The target was a bacterial vesicle transport v-SNARE N-terminal domain-containing protein.

Target sequence: MRTSGFTGIPGDNAMSIRTIAKDLYRLRREVEQLEKEIRTVPVEKQEEVKTRLRKQRAELERVQRMLDGAKEKPAYRIPR

Starting nanobody (both chains numbered sequentially): EVQLVESGGGLVQAGGSLRLSCVASGITYDSFAMAWYRQPPGNERDWVATIIGSRTSEADSVKGRFTVSRDNAKNTLYLQMNSLEPEDTATYYCWDLRGFIWGQGTLVTVSS

A model of the two together, with the target as the first chain:
């Protein structure tokens, strides 16, 4: 079961950075393959391929946002 | 336009060391998230190491032998490779995780 809030990124990120990198590589390749596939599949299969492509693009964008969020500076914090 | 150029590859004996460099060029290049991949002859590209911000991770097969680092002032990503083995023979690529940009690669050959 995955948490929906992404609050686990900071605490476990040593393993998360390898997961982010490997997921970005995998998802990019999958999206590229689906983009090629959509060009050659029969019309009867185009909706299935489009649905898979949309899902993988959304996941790719989600992981990209996780990476971008790791770069953002935290909100102002009052020092001790 | 951002380009990545790897260098530092060559022929080295087993047990030896090499340091690979990946120089990024571009007016506003941001090397926040970078990785090294390698492609052994006749095989797929395999993940080697990643640096995101100040955090690093290396593949289990190279852990303790390879270290990824970055010099932001020079826009340069490094891979320090120690205790090289013939199985490390591959073309090594740097990859920008945010832009999905690959370099052209640098060949490392480790002889026994």
């Amino acid at each position: 079961m995955r948490t929906s809030g992404f609050t686990g990124i900071p605490g476990d990120n040593a393993m998360s950075i390898r997961t982010i990198a490997k997921d970005l590589y995998r998802l990019r390749r999958e999206v590229e393959q689906l983009e090629k596939e959509i060009r050659t599949v029969p019309v009867e299969k185009q909706e299935e391929v489009k649905t898979r492509l949309r899902k993988q693009r959304a996941e790719l964008e989600r992981v990209q946002r996780m990476l971008d969020g790791a770069k953002e500076k935290p909100a102002y914090r009052i020092p001790r | 336009e951002v380009q990545l150029v790897e260098s530092g590859g060559g022929l080295v004996q087993a047990g030896g060391s090499l340091r690979l460099s990946c120089v990024a060029s571009g007016i506003t290049y941001d090397s926040f998230a970078m990785a090294w991949y390698r492609q052994p002859p006749g095989n797929e590209r395999d993940w080697v190491a990643t640096i995101i911000g100040s955090r690093t991770s290396e593949a289990d097969s190279v852990k303790g032998r390879f270290t990824v680092s970055r010099d932001n002032a020079k826009n340069t990503l490094y891979l320090q490779m120690n205790s090289l083995e013939p199985e490390d023979t591959a073309t090594y690529y740097c990859w920008d995780l945010r832009g999905f940009i690959w370099g052209q690669g640098t060949l490392v050959t480790v002889s026994s």

No binder was made or assayed, and all structures and binding effects are computed predictions.

The first mutant changed the binder by Phe32→Trp + Thr50→Tyr + Ala59→Glu. Phe32 (CDR1) had rested against target Ala70 and Lys71, and Thr50 (CDR2) against target Ala21, while Ala59 (CDR2) had no stable contact. A large predicted impairment followed, and the starting design remained the template. No reliable complex emerged; the bulkier rings may have crowded the interface.

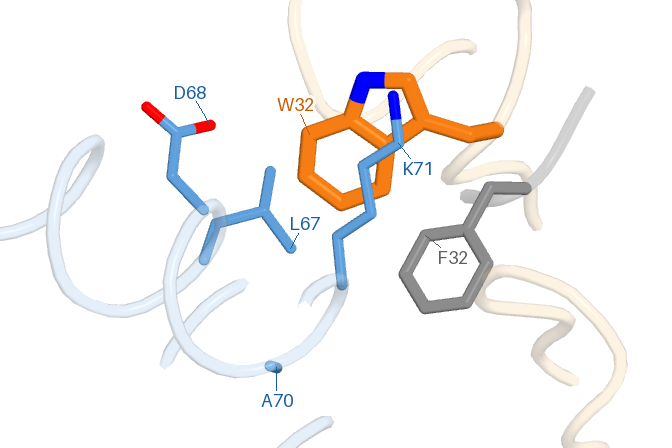
Phe32→Trp near target Ala70 and Lys71, with the old side chain gray, the new one orange and target residues blue. The close-ups each come from a single predicted structure, whose polar contacts are dashed; the text goes by what most predictions agree on, which may be fewer bonds.

Thr56→Leu was assessed at a CDR2 position that grazed target Ile17. The mutant underperformed the template in prediction. Leucine also only grazed Ile17, so the contacts did not explain the loss.

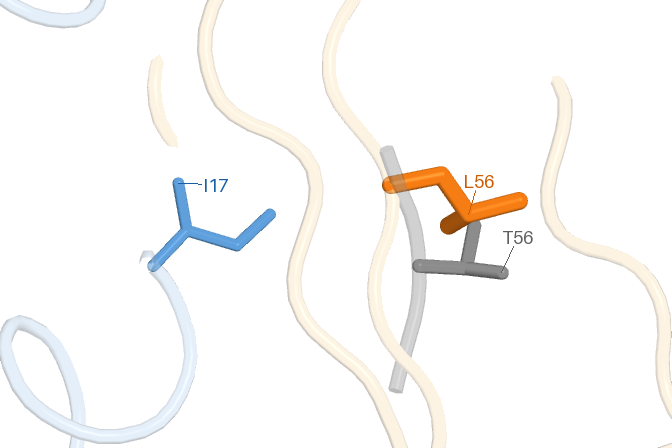
Thr56→Leu beside target Ile17.

Arg55→Asn shortened a CDR2 side chain lying against target Ile17. Per the model, it probably impaired recognition. Asparagine kept that contact and binder Leu97 gained one with target Leu67, leaving the cause unclear.

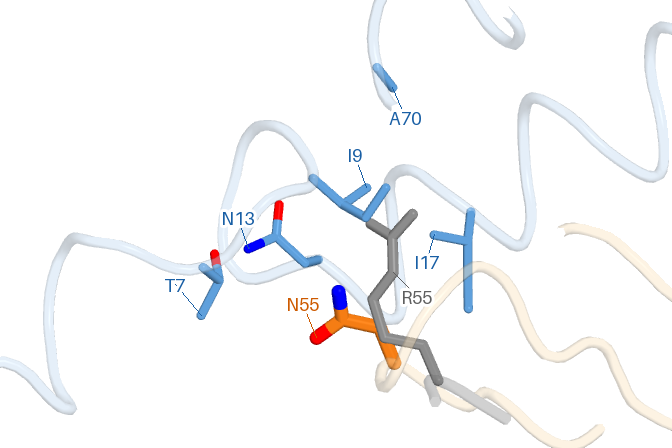
Arg55→Asn near target Ile9, Asn13, Ile17 and Ala70.

Phe32→Asn + Arg98→Ser altered the binder on both sides of target Lys71. Phe32 had touched Ala70 and Lys71; Arg98 (CDR3) had touched target Leu67 and formed a salt bridge with Asp68, despite sitting near the like charge of Lys71. Predicted binding fell sharply, and no dependable placement was found. Shrinking both side chains may have removed too much support.

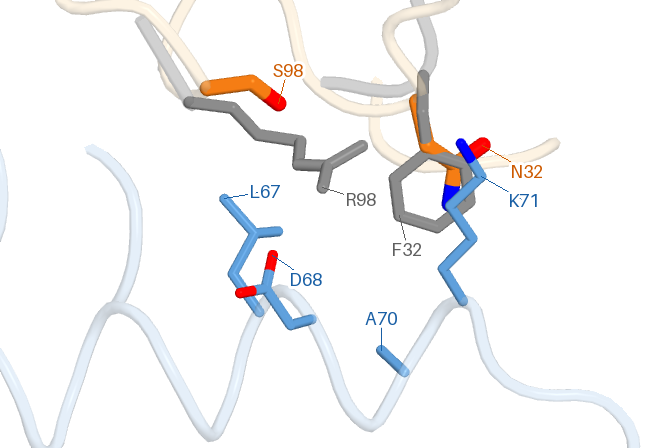
Phe32→Asn + Arg98→Ser laid onto the template pose, near target Leu67, Asp68, Ala70 and Lys71.

Thr50→His was evaluated at the binder's contact with target Ala21. The mutant fared worse than the template in prediction. It adopted a different pose, with His50 touching target Thr19 and Ile20 and hydrogen-bonding to Asp23. The ring was presumably too large for the space opposite Ala21.

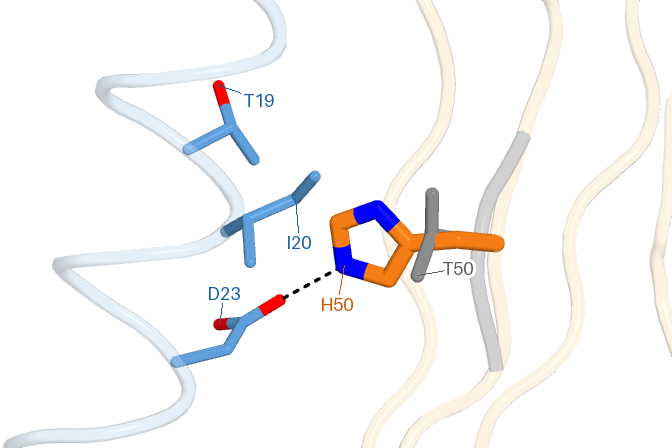
Thr50→His near target Thr19, Ile20 and Asp23, with the template laid onto the new pose.

Phe32→Asp + Thr50→Met replaced the binder residues facing target Ala70 and Lys71, and Ala21, respectively. The model indicated severely impaired recognition and settled on no trustworthy arrangement. Neither mutation was isolated, but enlargement at position 50 had again accompanied a loss.

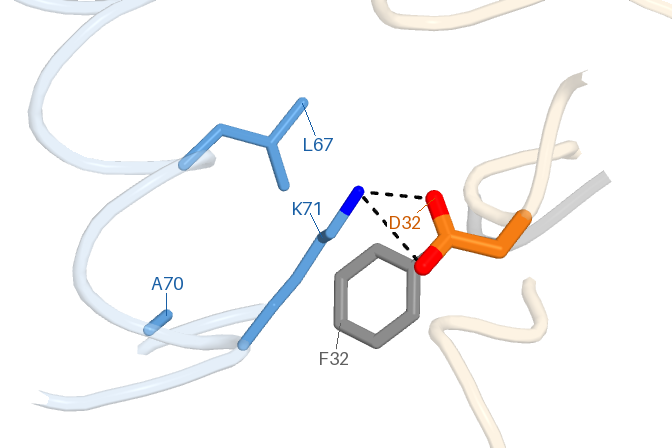
Phe32→Asp near target Leu67, Ala70 and Lys71.

The binder was next changed by Glu58→Arg + Arg98→Ser. Glu58 (CDR2) had brushed target Arg18, and Arg98 had contacted target Leu67 and Asp68. The result was a large predicted impairment, with the binding mode unresolved. A new positive charge beside Arg18 may have been repelled, possibly compounding the loss of the Asp68 salt bridge.

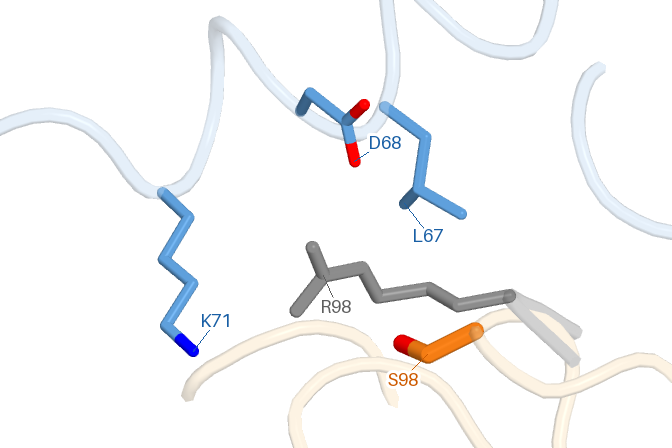
Arg98→Ser laid onto the template pose, near target Leu67, Asp68 and Lys71.

Thr56→Phe + Trp95→Phe + Arg98→Ala was then assessed. Thr56 had skimmed target Ile17, Trp95 (CDR3) had covered target Leu24 and Tyr25, and Arg98 had engaged Leu67 and Asp68. The mutant fell far below the template in prediction and could not be placed reliably. Reduced hydrophobic coverage by CDR3 was one possible cause.

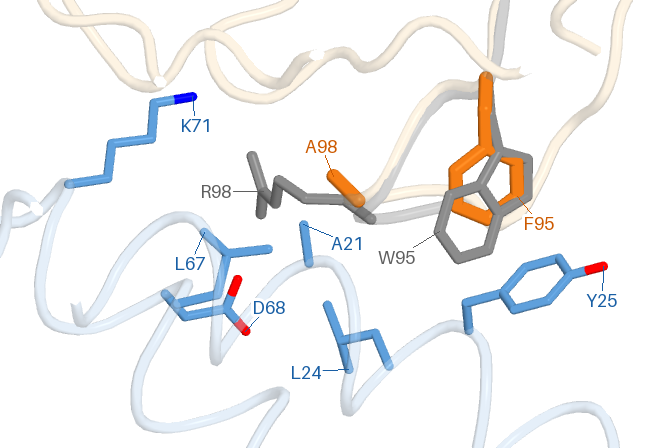
Trp95→Phe + Arg98→Ala laid onto the template pose, near target Leu24, Tyr25, Leu67 and Asp68.

Ala59→Gly removed a CDR2 methyl group that had no stable target contact. Per the model, it probably enhanced recognition, and this mutant became the template. Glycine made no lasting contact either, so any benefit was presumably indirect, perhaps through greater backbone freedom near target Arg18.

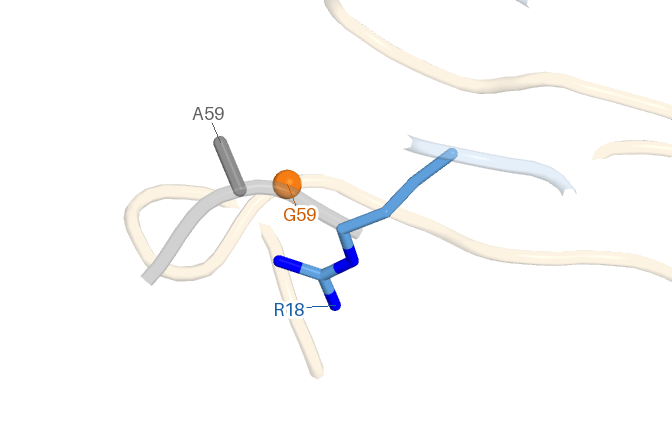
Ala59→Gly near target Arg18.

Ile52→Tyr + Ser54→Ile + Arg55→Leu remodelled CDR2. In the new template, Ile52 nestled among target Ile17, Ile20, Leu67, Ala70 and Lys71, Ser54 had no persistent partner, and Arg55 met Ile17. Predicted binding was greatly impaired, and no credible complex was obtained. Tyrosine may have overfilled the site of Ile52, although the other mutations could have contributed.

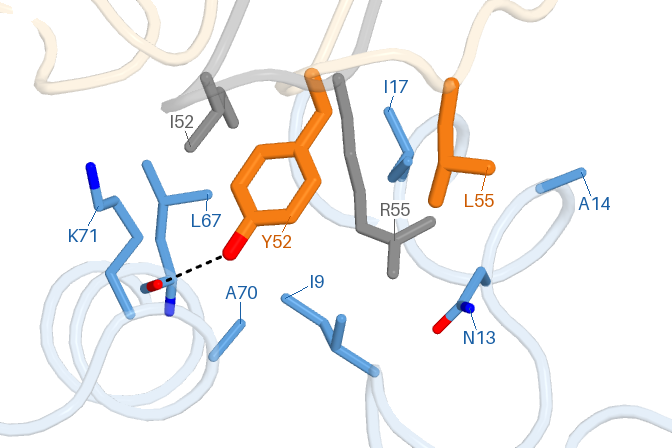
Ile52→Tyr + Arg55→Leu near target Ile17, Leu67, Ala70 and Lys71.

Ser31→Leu + Phe32→Asn + Ser57→Asp was evaluated next. Ser31 (CDR1) had grazed target Lys71, Phe32 no longer held a stable contact, and Ser57 (CDR2) had touched target Ile17 and hydrogen-bonded to Arg18. The mutant outperformed the template in prediction and replaced it. Leu31 had no regular partner, Asn32 touched Lys71, and Asp57 lay against Ile17 and Arg18, forming a salt bridge with the latter. Binder Arg55 gained contact with target Ala70, including a hydrogen bond to its backbone, and binder Arg98 now leaned on Lys71. The new charge pair was a plausible contributor, but the three mutations were not separated.

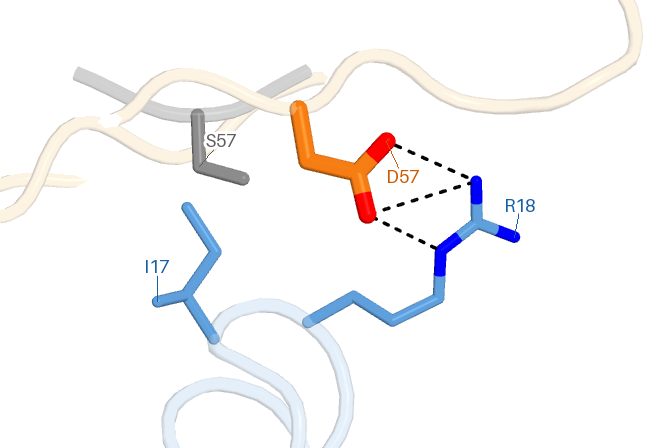
Ser57→Asp beside target Ile17 and Arg18.

Ser54→Lys + Arg98→Lys + Phe100→Met affected CDR2 and CDR3. Ser54 had lacked a stable contact, Arg98 had adjoined target Lys71, and Phe100 had covered target Leu24, Arg28, Leu60 and Gln64. The model suggested that recognition was essentially intact, and the template was retained. Lys54 found no partner, Lys98 paired with target Asp68 but stayed near the like-charged Lys71, and Met100 reproduced the phenylalanine contacts. The chemistry of the interface thus appeared largely conserved.

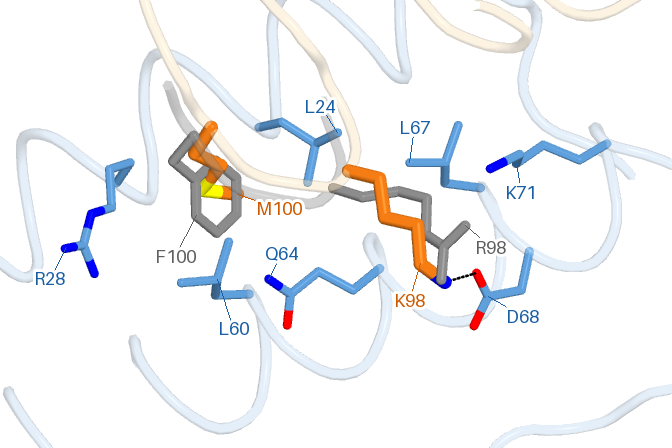
Arg98→Lys + Phe100→Met near target Leu24, Arg28, Leu60, Gln64, Asp68 and Lys71.

The binder was changed by Asn32→Ile + Arg98→Ser, both at residues touching target Lys71. A predicted enhancement followed, and the mutant became the template. Ile32 kept the Lys71 contact, and Ser98 hydrogen-bonded to that lysine. Binder Ile52 gained contact with target Ile20, while Arg55 lost its packing against Ala70. Relief of charge repulsion and a nonpolar neighbor for the lysine's aliphatic stem may both have helped. Arg98→Ser had earlier accompanied large losses, but with other companion mutations and in a template where Arg98 paired with Asp68.

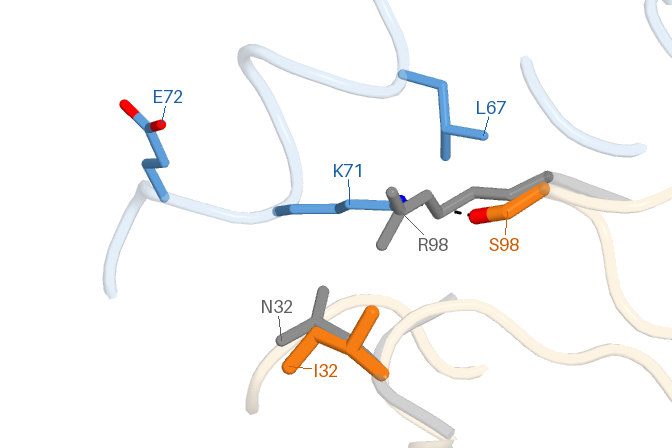
Asn32→Ile + Arg98→Ser near target Leu67, Lys71 and Glu72.

Ala33→Ile + Asp57→Met was assessed. Ala33 (CDR1) had sat against target Leu67 and Lys71, and Asp57 had touched Ile17 and paired with Arg18. The mutant greatly underperformed the template in prediction, and its position on the target was indeterminate. Loss of the carboxylate, crowding at position 33, or both could have been responsible.

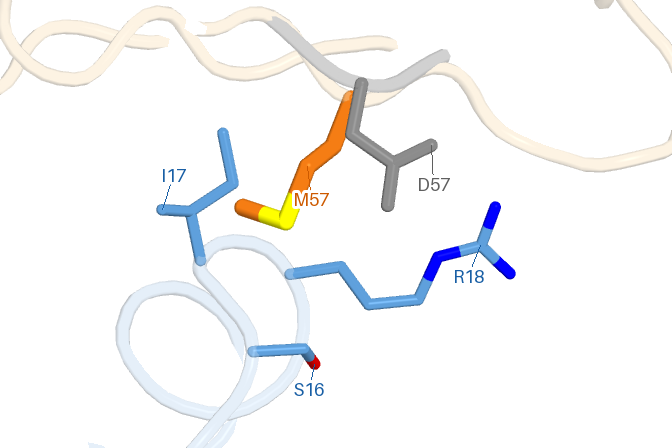
Asp57→Met laid onto the template pose, near target Ser16, Ile17 and Arg18.

Asp57→Asn neutralized the same binder residue, which had contacted target Ile17 and Arg18, with little change in size. Per the model, recognition was probably severely impaired, and no reliable complex formed. This single mutation suggested that the template depended on the salt bridge to Arg18, although earlier templates had accommodated the smaller serine.

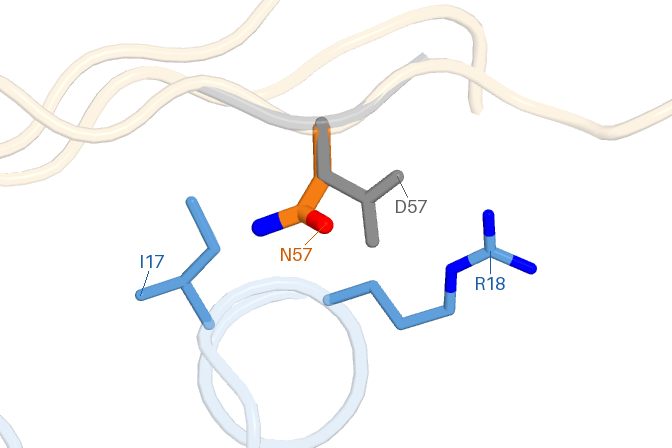
Asp57→Asn laid onto the template pose, beside target Ile17 and Arg18.

Ile52→Met changed the binder residue surrounded by target Ile17, Ile20, Leu67, Ala70 and Lys71. Predicted binding was impaired. Methionine lost the Lys71 contact while keeping the others, suggesting that the branched, less flexible isoleucine fitted this hydrophobic site better.

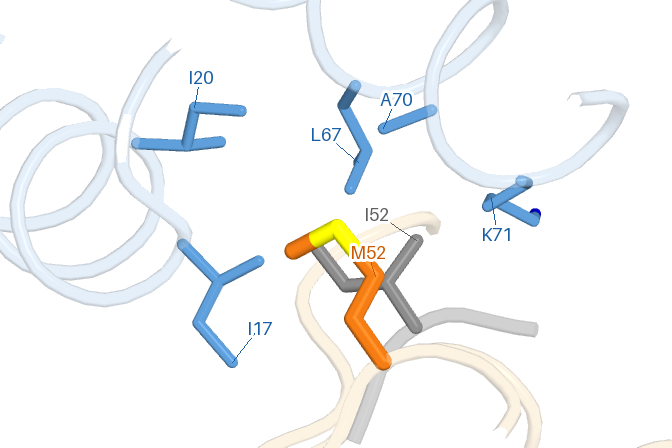
Ile52→Met among target Ile17, Ile20, Leu67, Ala70 and Lys71.

Ser54→Tyr was evaluated at a binder position that now brushed target Pro74 and Ala75. The mutant performed like the template in prediction and was not adopted. Tyrosine made no stable contact, consistent with a peripheral position.

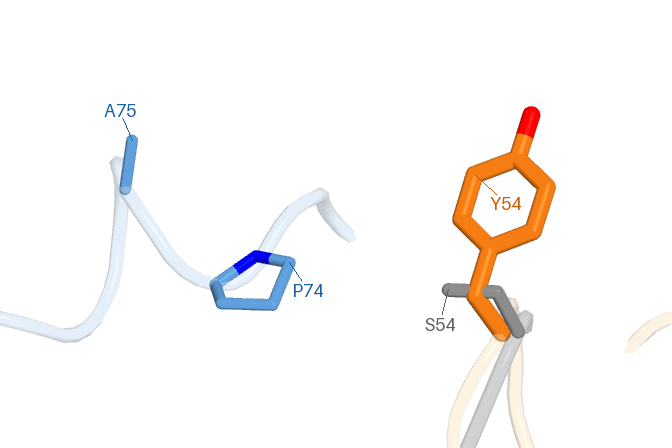
Ser54→Tyr near target Pro74 and Ala75.

Asp57→His + Leu97→Val replaced the binder's contact with target Ile17 and Arg18 and shortened a CDR3 residue spanning target Ala21, Leu24 and Leu67. The model indicated greatly impaired recognition and gave no dependable arrangement. Removing the Asp57 charge might alone have sufficed, so the effect of valine remained unknown.

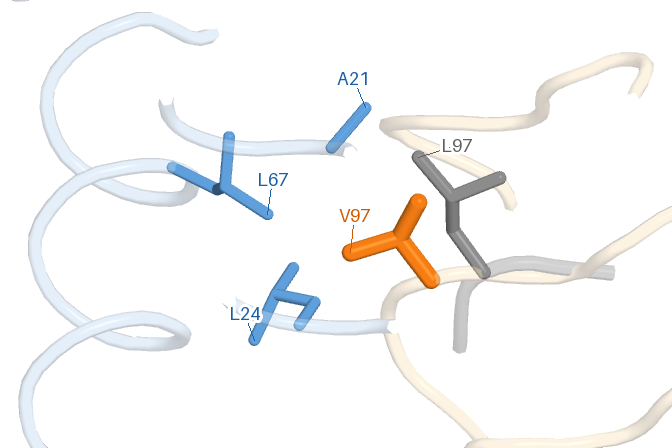
Leu97→Val near target Ala21, Leu24 and Leu67.

The best design overall carried Ser31→Leu + Phe32→Ile + Ser57→Asp + Ala59→Gly + Arg98→Ser. Its interface was modelled with confidence, and its predicted binding was far better than that of the starting nanobody.

Final sequence: EVQLVESGGGLVQAGGSLRLSCVASGITYDLIAMAWYRQPPGNERDWVATIIGSRTDEGDSVKGRFTVSRDNAKNTLYLQMNSLEPEDTATYYCWDLSGFIWGQGTLVTVSS

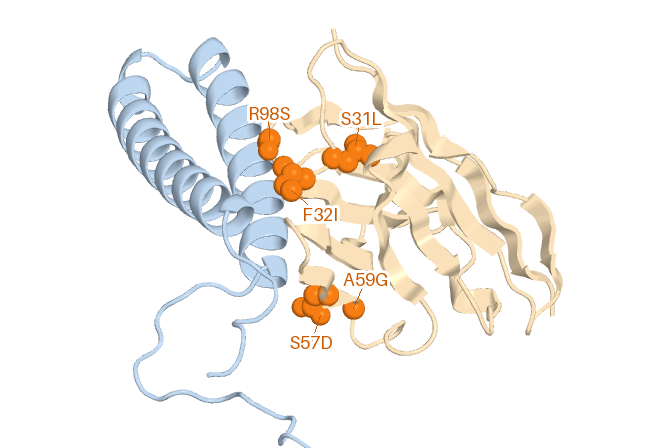
The final complex, with the target pale blue, the binder pale orange and side chains differing from the start as orange spheres.

The predictions favored a binder that covered the target's hydrophobic helical surface and complemented the basic residues around it. Branched aliphatic side chains carried the center, with binder Ile52 among target Ile17, Ile20, Leu67, Ala70 and Lys71, and Leu97 across Ala21, Leu24 and Leu67. Binder Tyr37, Trp95 and Trp102 gathered around target Tyr25, and Trp47 lay against Arg18 and Lys22, although none was varied alone. Binder position 100 accepted phenylalanine or, in a combined mutant, methionine over target Leu24.

At the edges, the predictions favored a carboxylate at binder position 57 facing target Arg18, which also paired with Asp60, while binder Glu44 paired with target Arg29. Near target Lys71, binder Ile32 together with the neutral, hydrogen-bonding Ser98 was preferred. Glycine at binder position 59, threonine at 56 and arginine at 55 were favored for less evident reasons, and position 54 appeared permissive. The changes to avoid, according to the model, were neutralizing Asp57, enlarging Thr50, replacing Ile52 and, less certainly, adding positive charge beside target Arg18.